# A helical minibinder against a RimJ/RimL acetyltransferase

A tyrosine projects from a helix of the target, and both helices of the starting minibinder close around its ring. The target is a RimJ/RimL family protein N-acetyltransferase from Chitinophagaceae, and the binder is 63 residues long.

Target sequence: MASTFPVLYTQRLMLRQLHTDDLPALLKYVNNPHITDNIVNFPYPYLEYHAVHRLSYVYQGFVKKSHYVFAMIFRDAEPEELVGEVSLHLNGTGSVAEIGYWIGEPFWGQGITTEAVEAVIRFGFEKLALASIFAECHVDNKGSERVLVRNHMVKQEDKNSVAKYIIHNPAKA

Starting binder: MKLNLTPEEAKELVDAFIKEFNRLFKKMKKGDKEALKKNLKLVKIAFKVQEEILKQHPDLYDN

In silico complex, binder last:
Amino acid sequence: MASTFPVLYTQRLMLRQLHTDDLPALLKYVNNPHITDNIVNFPYPYLEYHAVHRLSYVYQGFVKKSHYVFAMIFRDAEPEELVGEVSLHLNGTGSVAEIGYWIGEPFWGQGITTEAVEAVIRFGFEKLALASIFAECHVDNKGSERVLVRNHMVKQEDKNSVAKYIIHNPAKA
Amino acid sequence: MKLNLTPEEAKELVDAFIKEFNRLFKKMKKGDKEALKKNLKLVKIAFKVQEEILKQHPDLYDN
Repeated sequence: MASTFPVLYTQRLMLRQLHTDDLPALLKYVNNPHITDNIVNFPYPYLEYHAVHRLSYVYQGFVKKSHYVFAMIFRDAEPEELVGEVSLHLNGTGSVAEIGYWIGEPFWGQGITTEAVEAVIRFGFEKLALASIFAECHVDNKGSERVLVRNHMVKQEDKNSVAKYIIHNPAKA
Repeated sequence: MKLNLTPEEAKELVDAFIKEFNRLFKKMKKGDKEALKKNLKLVKIAFKVQEEILKQHPDLYDN
């Protein structure tokens, strides 16, 4: 139970840990400059060794409880295919996390990322007892910013063309 | 196969996986295709044993 990676369900999605079997989908969707230009540490071109290294990063995160990387899977997909990720990256005290996300370009504009982010925010507050969650995105990335606004995150001061958003755990008054 | 590990042995095993992932990554960046195959195989093994390691030692890296 506590030793297994959490599985979260939404209306359309299953969110589970990245698997080694997700490697083909990871290479297919991330090898896209519209994705990599907006995500730190996602190089372009995105090569197989980058994806293998990402799997080791995912392993280290859960073993150390330092970051949780959820694969986004449509519940009705056969075969299963990763279409995106939502991740929490905890600070050193485990009280605050940064949330990050990406979704494959064919799936943009459908509210899917908003749905996934909502579930991961709830997990962070309810299961990890985080005090707050923040996100950063480039000010020109309106799609990413819309996800944060729809999740009721509150914009902070812009710095160097980066918008920062935060949401506080309502259970930690 | 089932192993009874002390917390110290479990941590050393996990640390050894991570150290080797990093070593192989440096080789993969230089185009070493055998390092890529080895790293992928090792990552698969690490994921397979992860649940058992954390069942035995759920607080392995707690501060």

That tyrosine is the target's Y59. Every structure and outcome here comes from prediction, and none from experiment. All mutations are in the binder, and each mutant is built on and compared with the current lead, initially the starting design.

## Along the second helix

The first mutant combines L36F and L54F. L36 lies against the target's E48 and Y49, and L54 against its S3 and F62. The pair ranks worse. F36 also reaches target V52, but binder M28 loses that contact, and F54 keeps only target F62. Either ring may be too bulky.

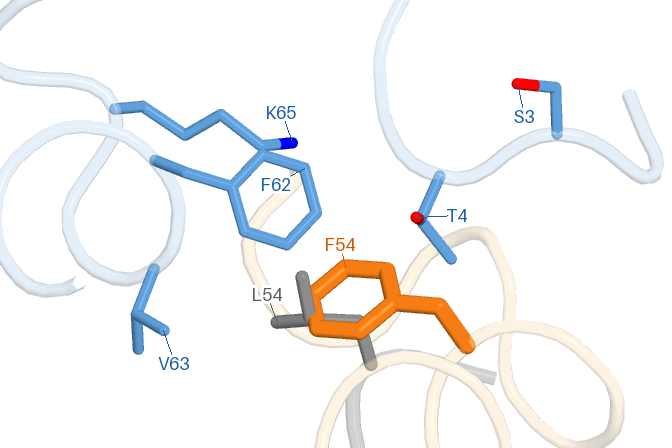
L54F beside target S3, T4, F62, V63 and K65, with the old side chain gray, the new one orange and target residues blue. Throughout, dashed lines are the polar contacts of just the one model drawn; the text goes by what most predictions agree on, which may be fewer bonds.

Next come A46L, at an alanine touching target Y59, and K55L, at a lysine grazing target S3. This mutant is computed to be strongly unfavorable. L46 still meets Y59, but binder F17 and F21 lose it, and V14 leaves target V63. The leucine probably crowds the first helix away, though K55L may contribute.

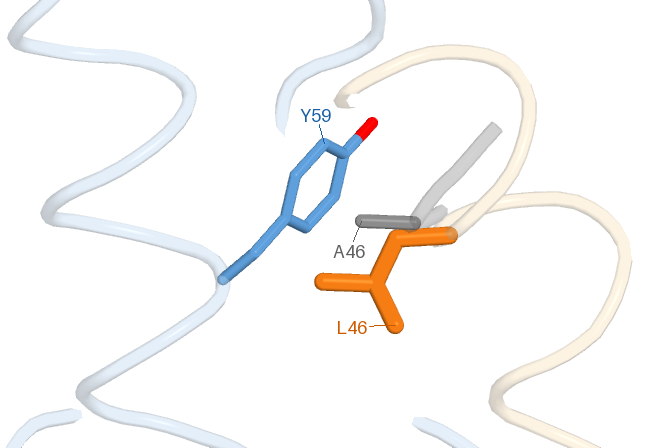
A46L beside target Y59.

D32S changes a loop residue with no lasting hold on the target. It is predicted to be neutral. The serine also stays clear, and although binder N39 gains a hydrogen bond to target S56, the current lead stands.

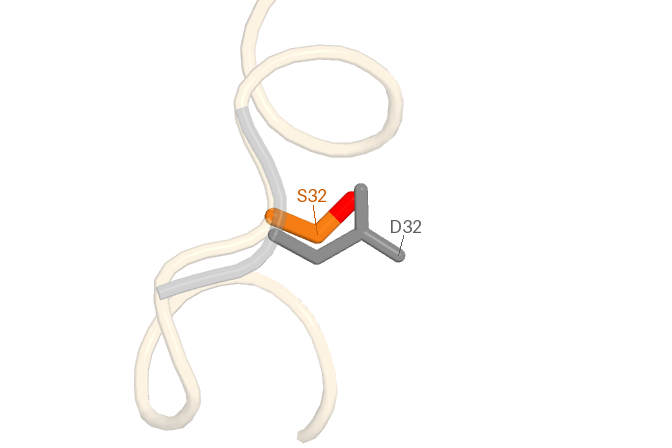
D32S, with no target residue close enough to draw.

N39I and V43R alter the middle of the helix, where N39 touches target V52 and V43 touches target L55 and S56. Together they are expected to hurt badly. The binder can no longer be placed reliably, so there are no contacts to read. A long, charged arginine in this largely nonpolar patch is the likelier cause.

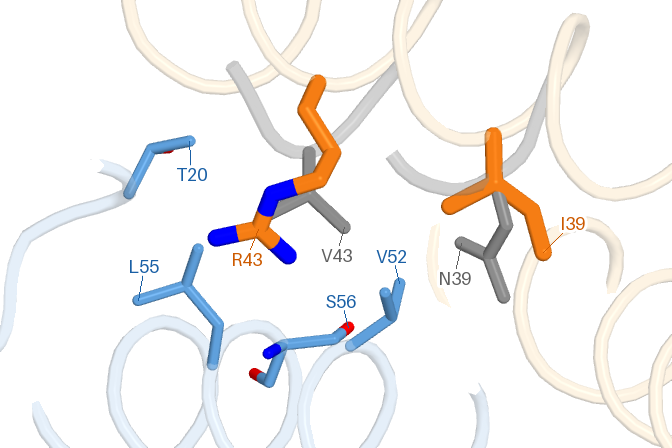
V43R and N39I with target T20, V52, L55 and S56.

F47W enlarges a ring nestled among target Q17, T20, L55, V58 and Y59. The mutant ranks about level. The tryptophan trades most of those partners for H19 while keeping Y59, so the larger ring seems to fit differently without fitting better.

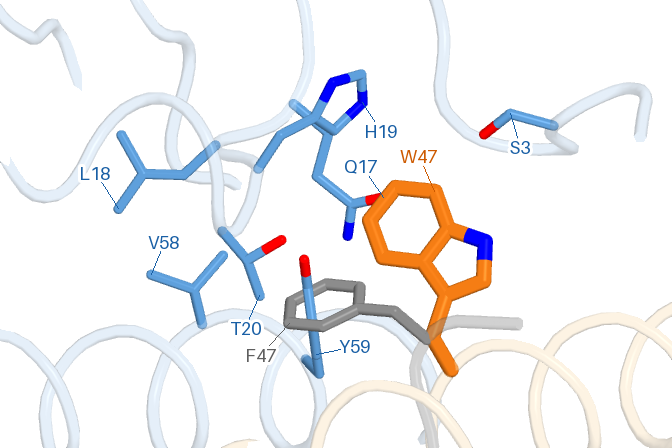
F47W among target Q17, H19, T20, V58 and Y59.

L36V alone shortens the side chain against target E48 and Y49. It is predicted to be beneficial and becomes the current lead. Valine keeps both partners, while binder I18 reaches target K64, the P58 backbone hydrogen-bonds to target K65, and N39 bonds to target S56. The smaller residue may let the whole binder settle more comfortably.

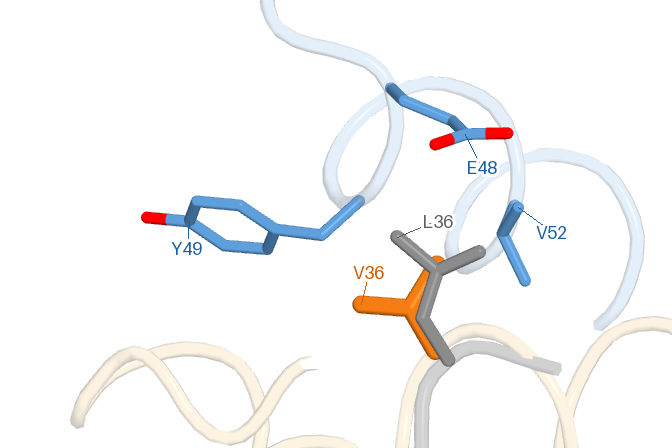
L36V beside target E48, Y49 and V52.

## Around the target's Y59

V14T and K41E change a valine touching target V63 and a lysine with no regular partner. Their combined effect is computed to be negligible. Threonine, similar in shape to valine, keeps V63 and adds target Y59, while E41 remains unengaged.

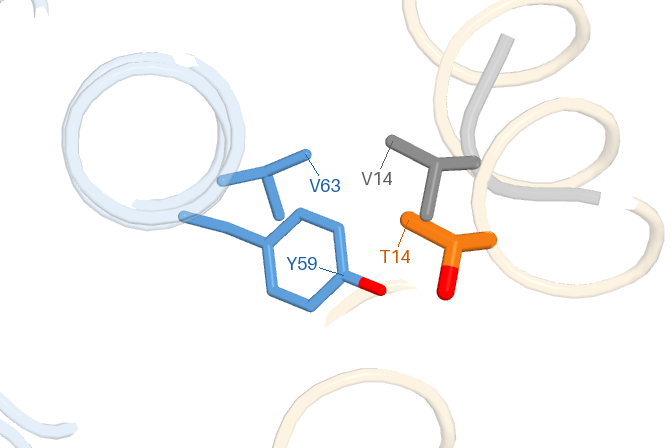
V14T beside target Y59 and V63.

V36I adds a carbon against target E48 and Y49, and A46W replaces the alanine beside target Y59. The combination is computed to be unfavorable. I36 keeps its partners and W46 spreads across target Y59, Q60 and V63, but binder F17 and F21 again lose Y59. Seeing this with both leucine and tryptophan suggests that 46 needs to be small, although neither is tested alone.

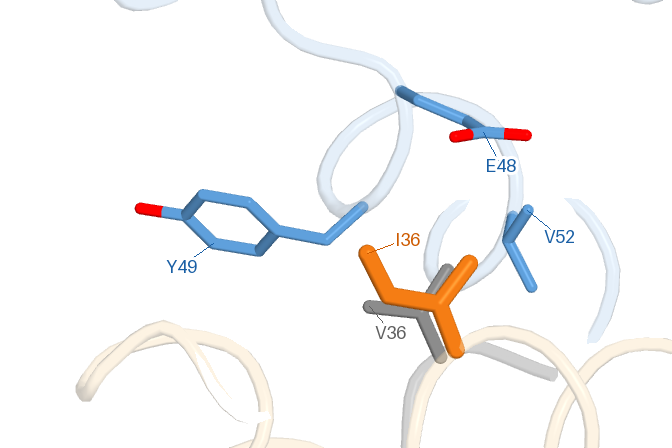
V36I beside target E48, Y49 and V52.

F17L removes one of the rings touching target Y59. The prediction is essentially unchanged. Leucine only brushes the tyrosine, so this aromatic contact appears dispensable.

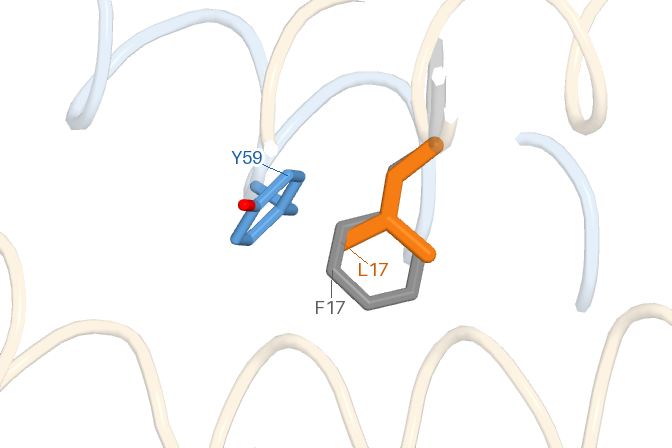
F17L beside target Y59.

N39Y replaces the asparagine that touches target V52 and bonds to S56, while Y61W enlarges a loop residue against target K64. The pair is predicted to be neutral. Y39 keeps V52 and hydrogen-bonds to target H53, and W61 adds target V63. Losses elsewhere, including the bond from binder Q50 to target Q17, may offset these gains.

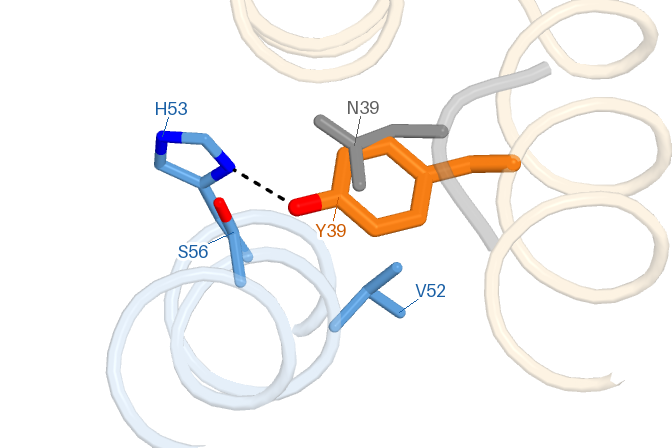
N39Y beside target V52, H53 and S56.

F21Q and N39L exchange polarity between the helices: F21 covers target S56 and Y59, and N39 meets target V52 and S56. This mutant is expected to help, and both mutations enter the current lead. Q21 hydrogen-bonds to S56 while still touching Y59, L39 rests on V52, and binder N22 gains a bond to target Q60. An amide facing the serine and a leucine facing the valine are plausible matches, but their contributions cannot be separated.

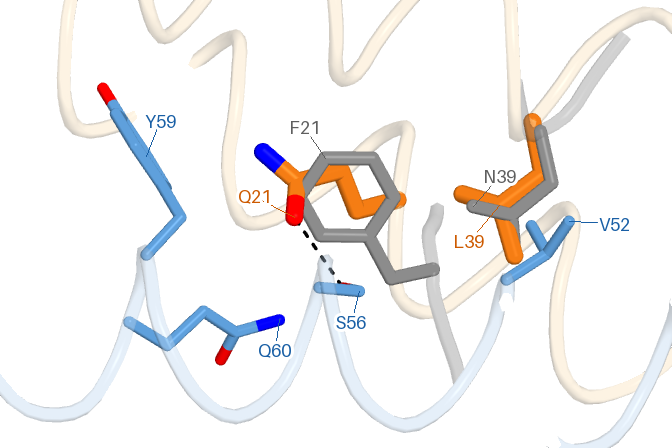
F21Q and N39L with target V52, S56, Y59 and Q60.

P7K changes a first-helix proline away from the interface, and V43L lengthens a residue touching target T20, L55 and S56. The mutant ranks better, and both changes are carried forward. K7 stays clear of the target, L43 keeps L55 and S56, and binder Q21 adds a hydrogen bond to target Q60. Leucine may fill the space better, or both replacements may simply favor the helices.

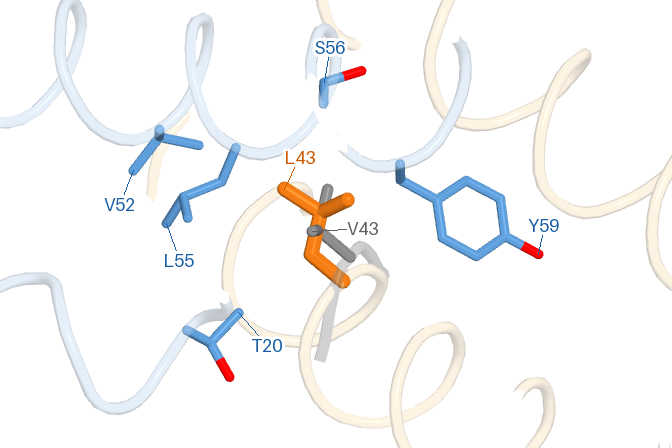
V43L among target T20, V52, L55, S56 and Y59.

## The target's Q60 and F62

N22T replaces an asparagine bonded to target Q60, and Y61F removes the hydroxyl from a ring against target F62 and V63. Together they are predicted to be deleterious. F61 keeps both partners, whereas T22 no longer engages the target and binder Q50 slips off F62. The lost hydrogen bond is the simplest explanation, though the hydroxyl may matter too.

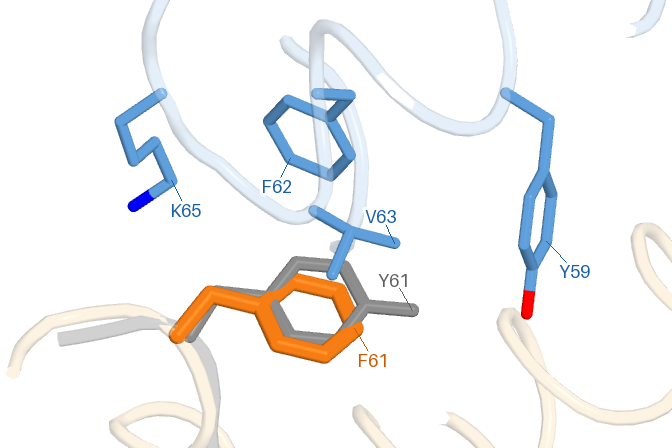
Y61F beside target Y59, F62, V63 and K65.

Q21L replaces the glutamine bonded to target S56 and Q60, and F25L the ring against target H53. The ranking hardly moves. L21 touches only target Y59, while L25 covers H53 and S56 and binder M28 also reaches H53. Either the new nonpolar contacts compensate, or the glutamine's bonds matter less than they appear to.

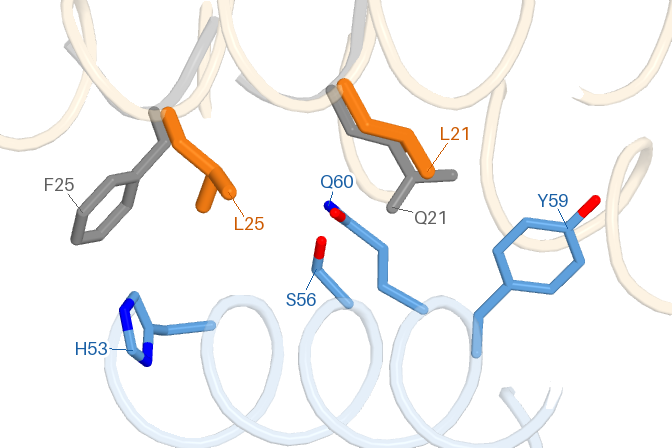
Q21L and F25L with target H53, S56, Y59 and Q60.

F47I and L54G shrink two side chains. F47 now sits among target Q17, H19, T20, V58 and Y59, and L54 against target T4 and F62. The result ranks far worse. I47 retains only H19, G54 merely skims target S3 and T4, and binder D62 loses its salt bridge to target K65. Both changes probably leave nonpolar surface uncovered, and glycine may also loosen the helix.

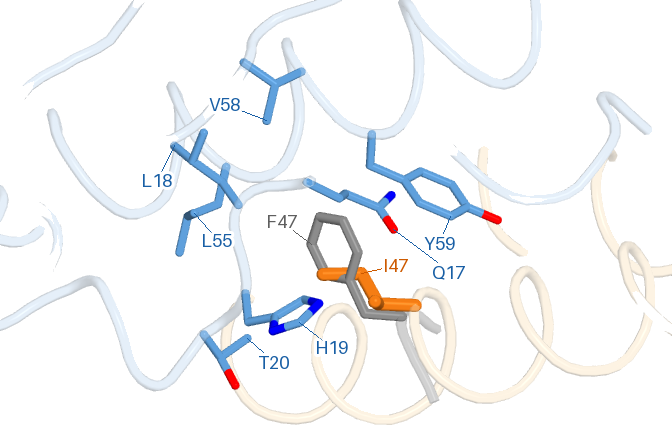
F47I among target Q17, H19, T20, V58 and Y59.

Q50H changes a residue touching target Y59 and F62, and L54S makes the leucine against target T4 and F62 small and polar. This is computed to be highly unfavorable. H50 keeps its partners and adds target V63, and S54 hydrogen-bonds to T4. However, both 54 and binder Y61 lose F62, as with glycine at 54, suggesting that the leucine holds this corner together.

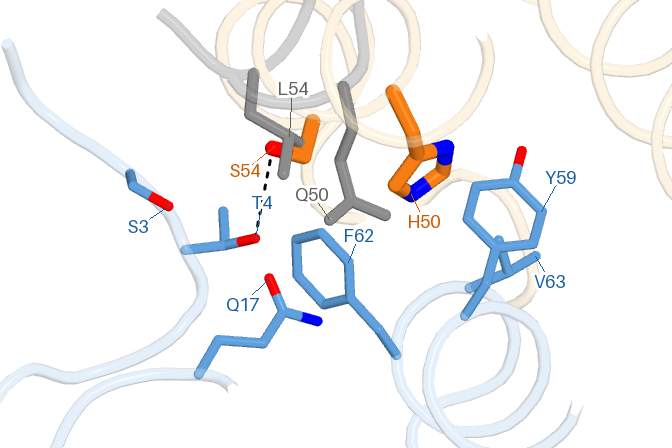
Q50H and L54S with target T4, Y59, F62 and V63.

## The target's H53 and T20

F25N swaps the ring against target H53 for a small amide. It is predicted to be neutral. The asparagine hydrogen-bonds to target H53 and S56, so this polar surface seems to accept bonding about as well as nonpolar cover.

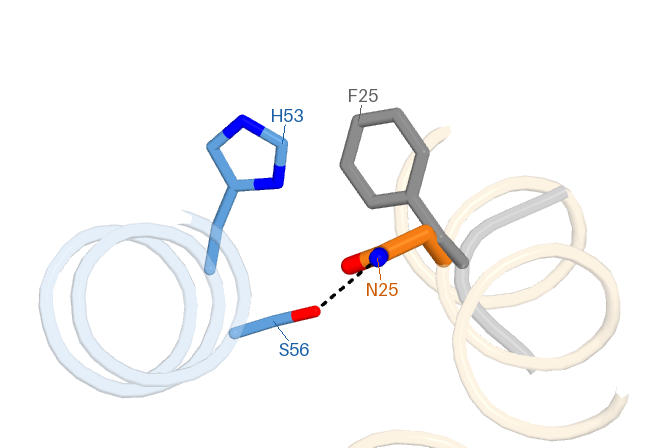
F25N beside target H53 and S56.

F17L returns, where the phenylalanine now only grazes target Y59, together with L40H, at a leucine touching target T20, L23 and V52. The pair is expected to make little difference. Both new residues keep the old contacts, suggesting that 40 has room for a polar ring.

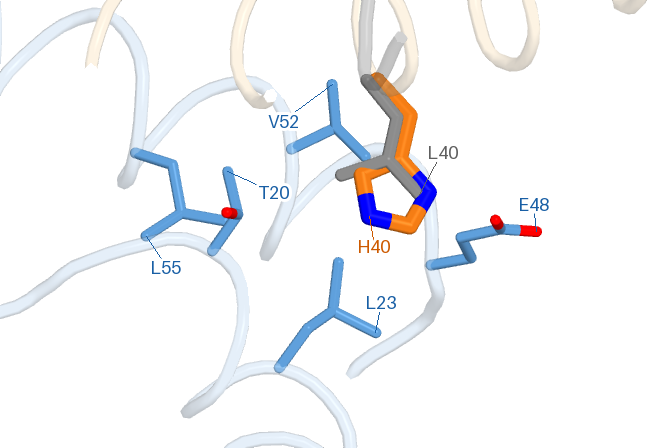
L40H among target T20, L23, E48, V52 and L55.

## What this target wants

The best design carries P7K, F21Q, L36V, N39L and V43L. It ranks far better than the start, with a confidently predicted interface.

Final binder: MKLNLTKEEAKELVDAFIKEQNRLFKKMKKGDKEAVKKLLKLLKIAFKVQEEILKQHPDLYDN

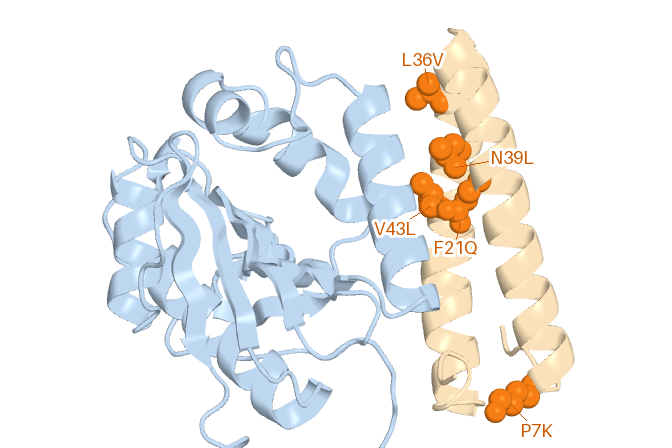
The final complex, with the target pale blue, the binder pale orange and the side chains that differ from the start as orange spheres.

The predictions favor a mostly nonpolar second helix, with each side chain sized to its place. That means a compact valine at 36 against target E48 and Y49, leucines at 39 and 43 over target V52 and L55, and alanine at 46 beside target Y59. They also favor an aromatic ring at 47, between target T20 and Y59, and leucine at 54 against target F62.

On the first helix, the favored design offers the amides Q21 and N22 to target S56 and Q60, although leucine at 21 is tolerated alongside F25L. Binder positions 14, 17, 25 and 40 accept the alternatives tried.

The predictions argue against bulk at 46, arginine at 43, shrinking 47 and 54 together, and replacing the leucine at 54 or the asparagine at 22. Each of these warnings rests on paired mutations, so blame for any single residue remains an inference.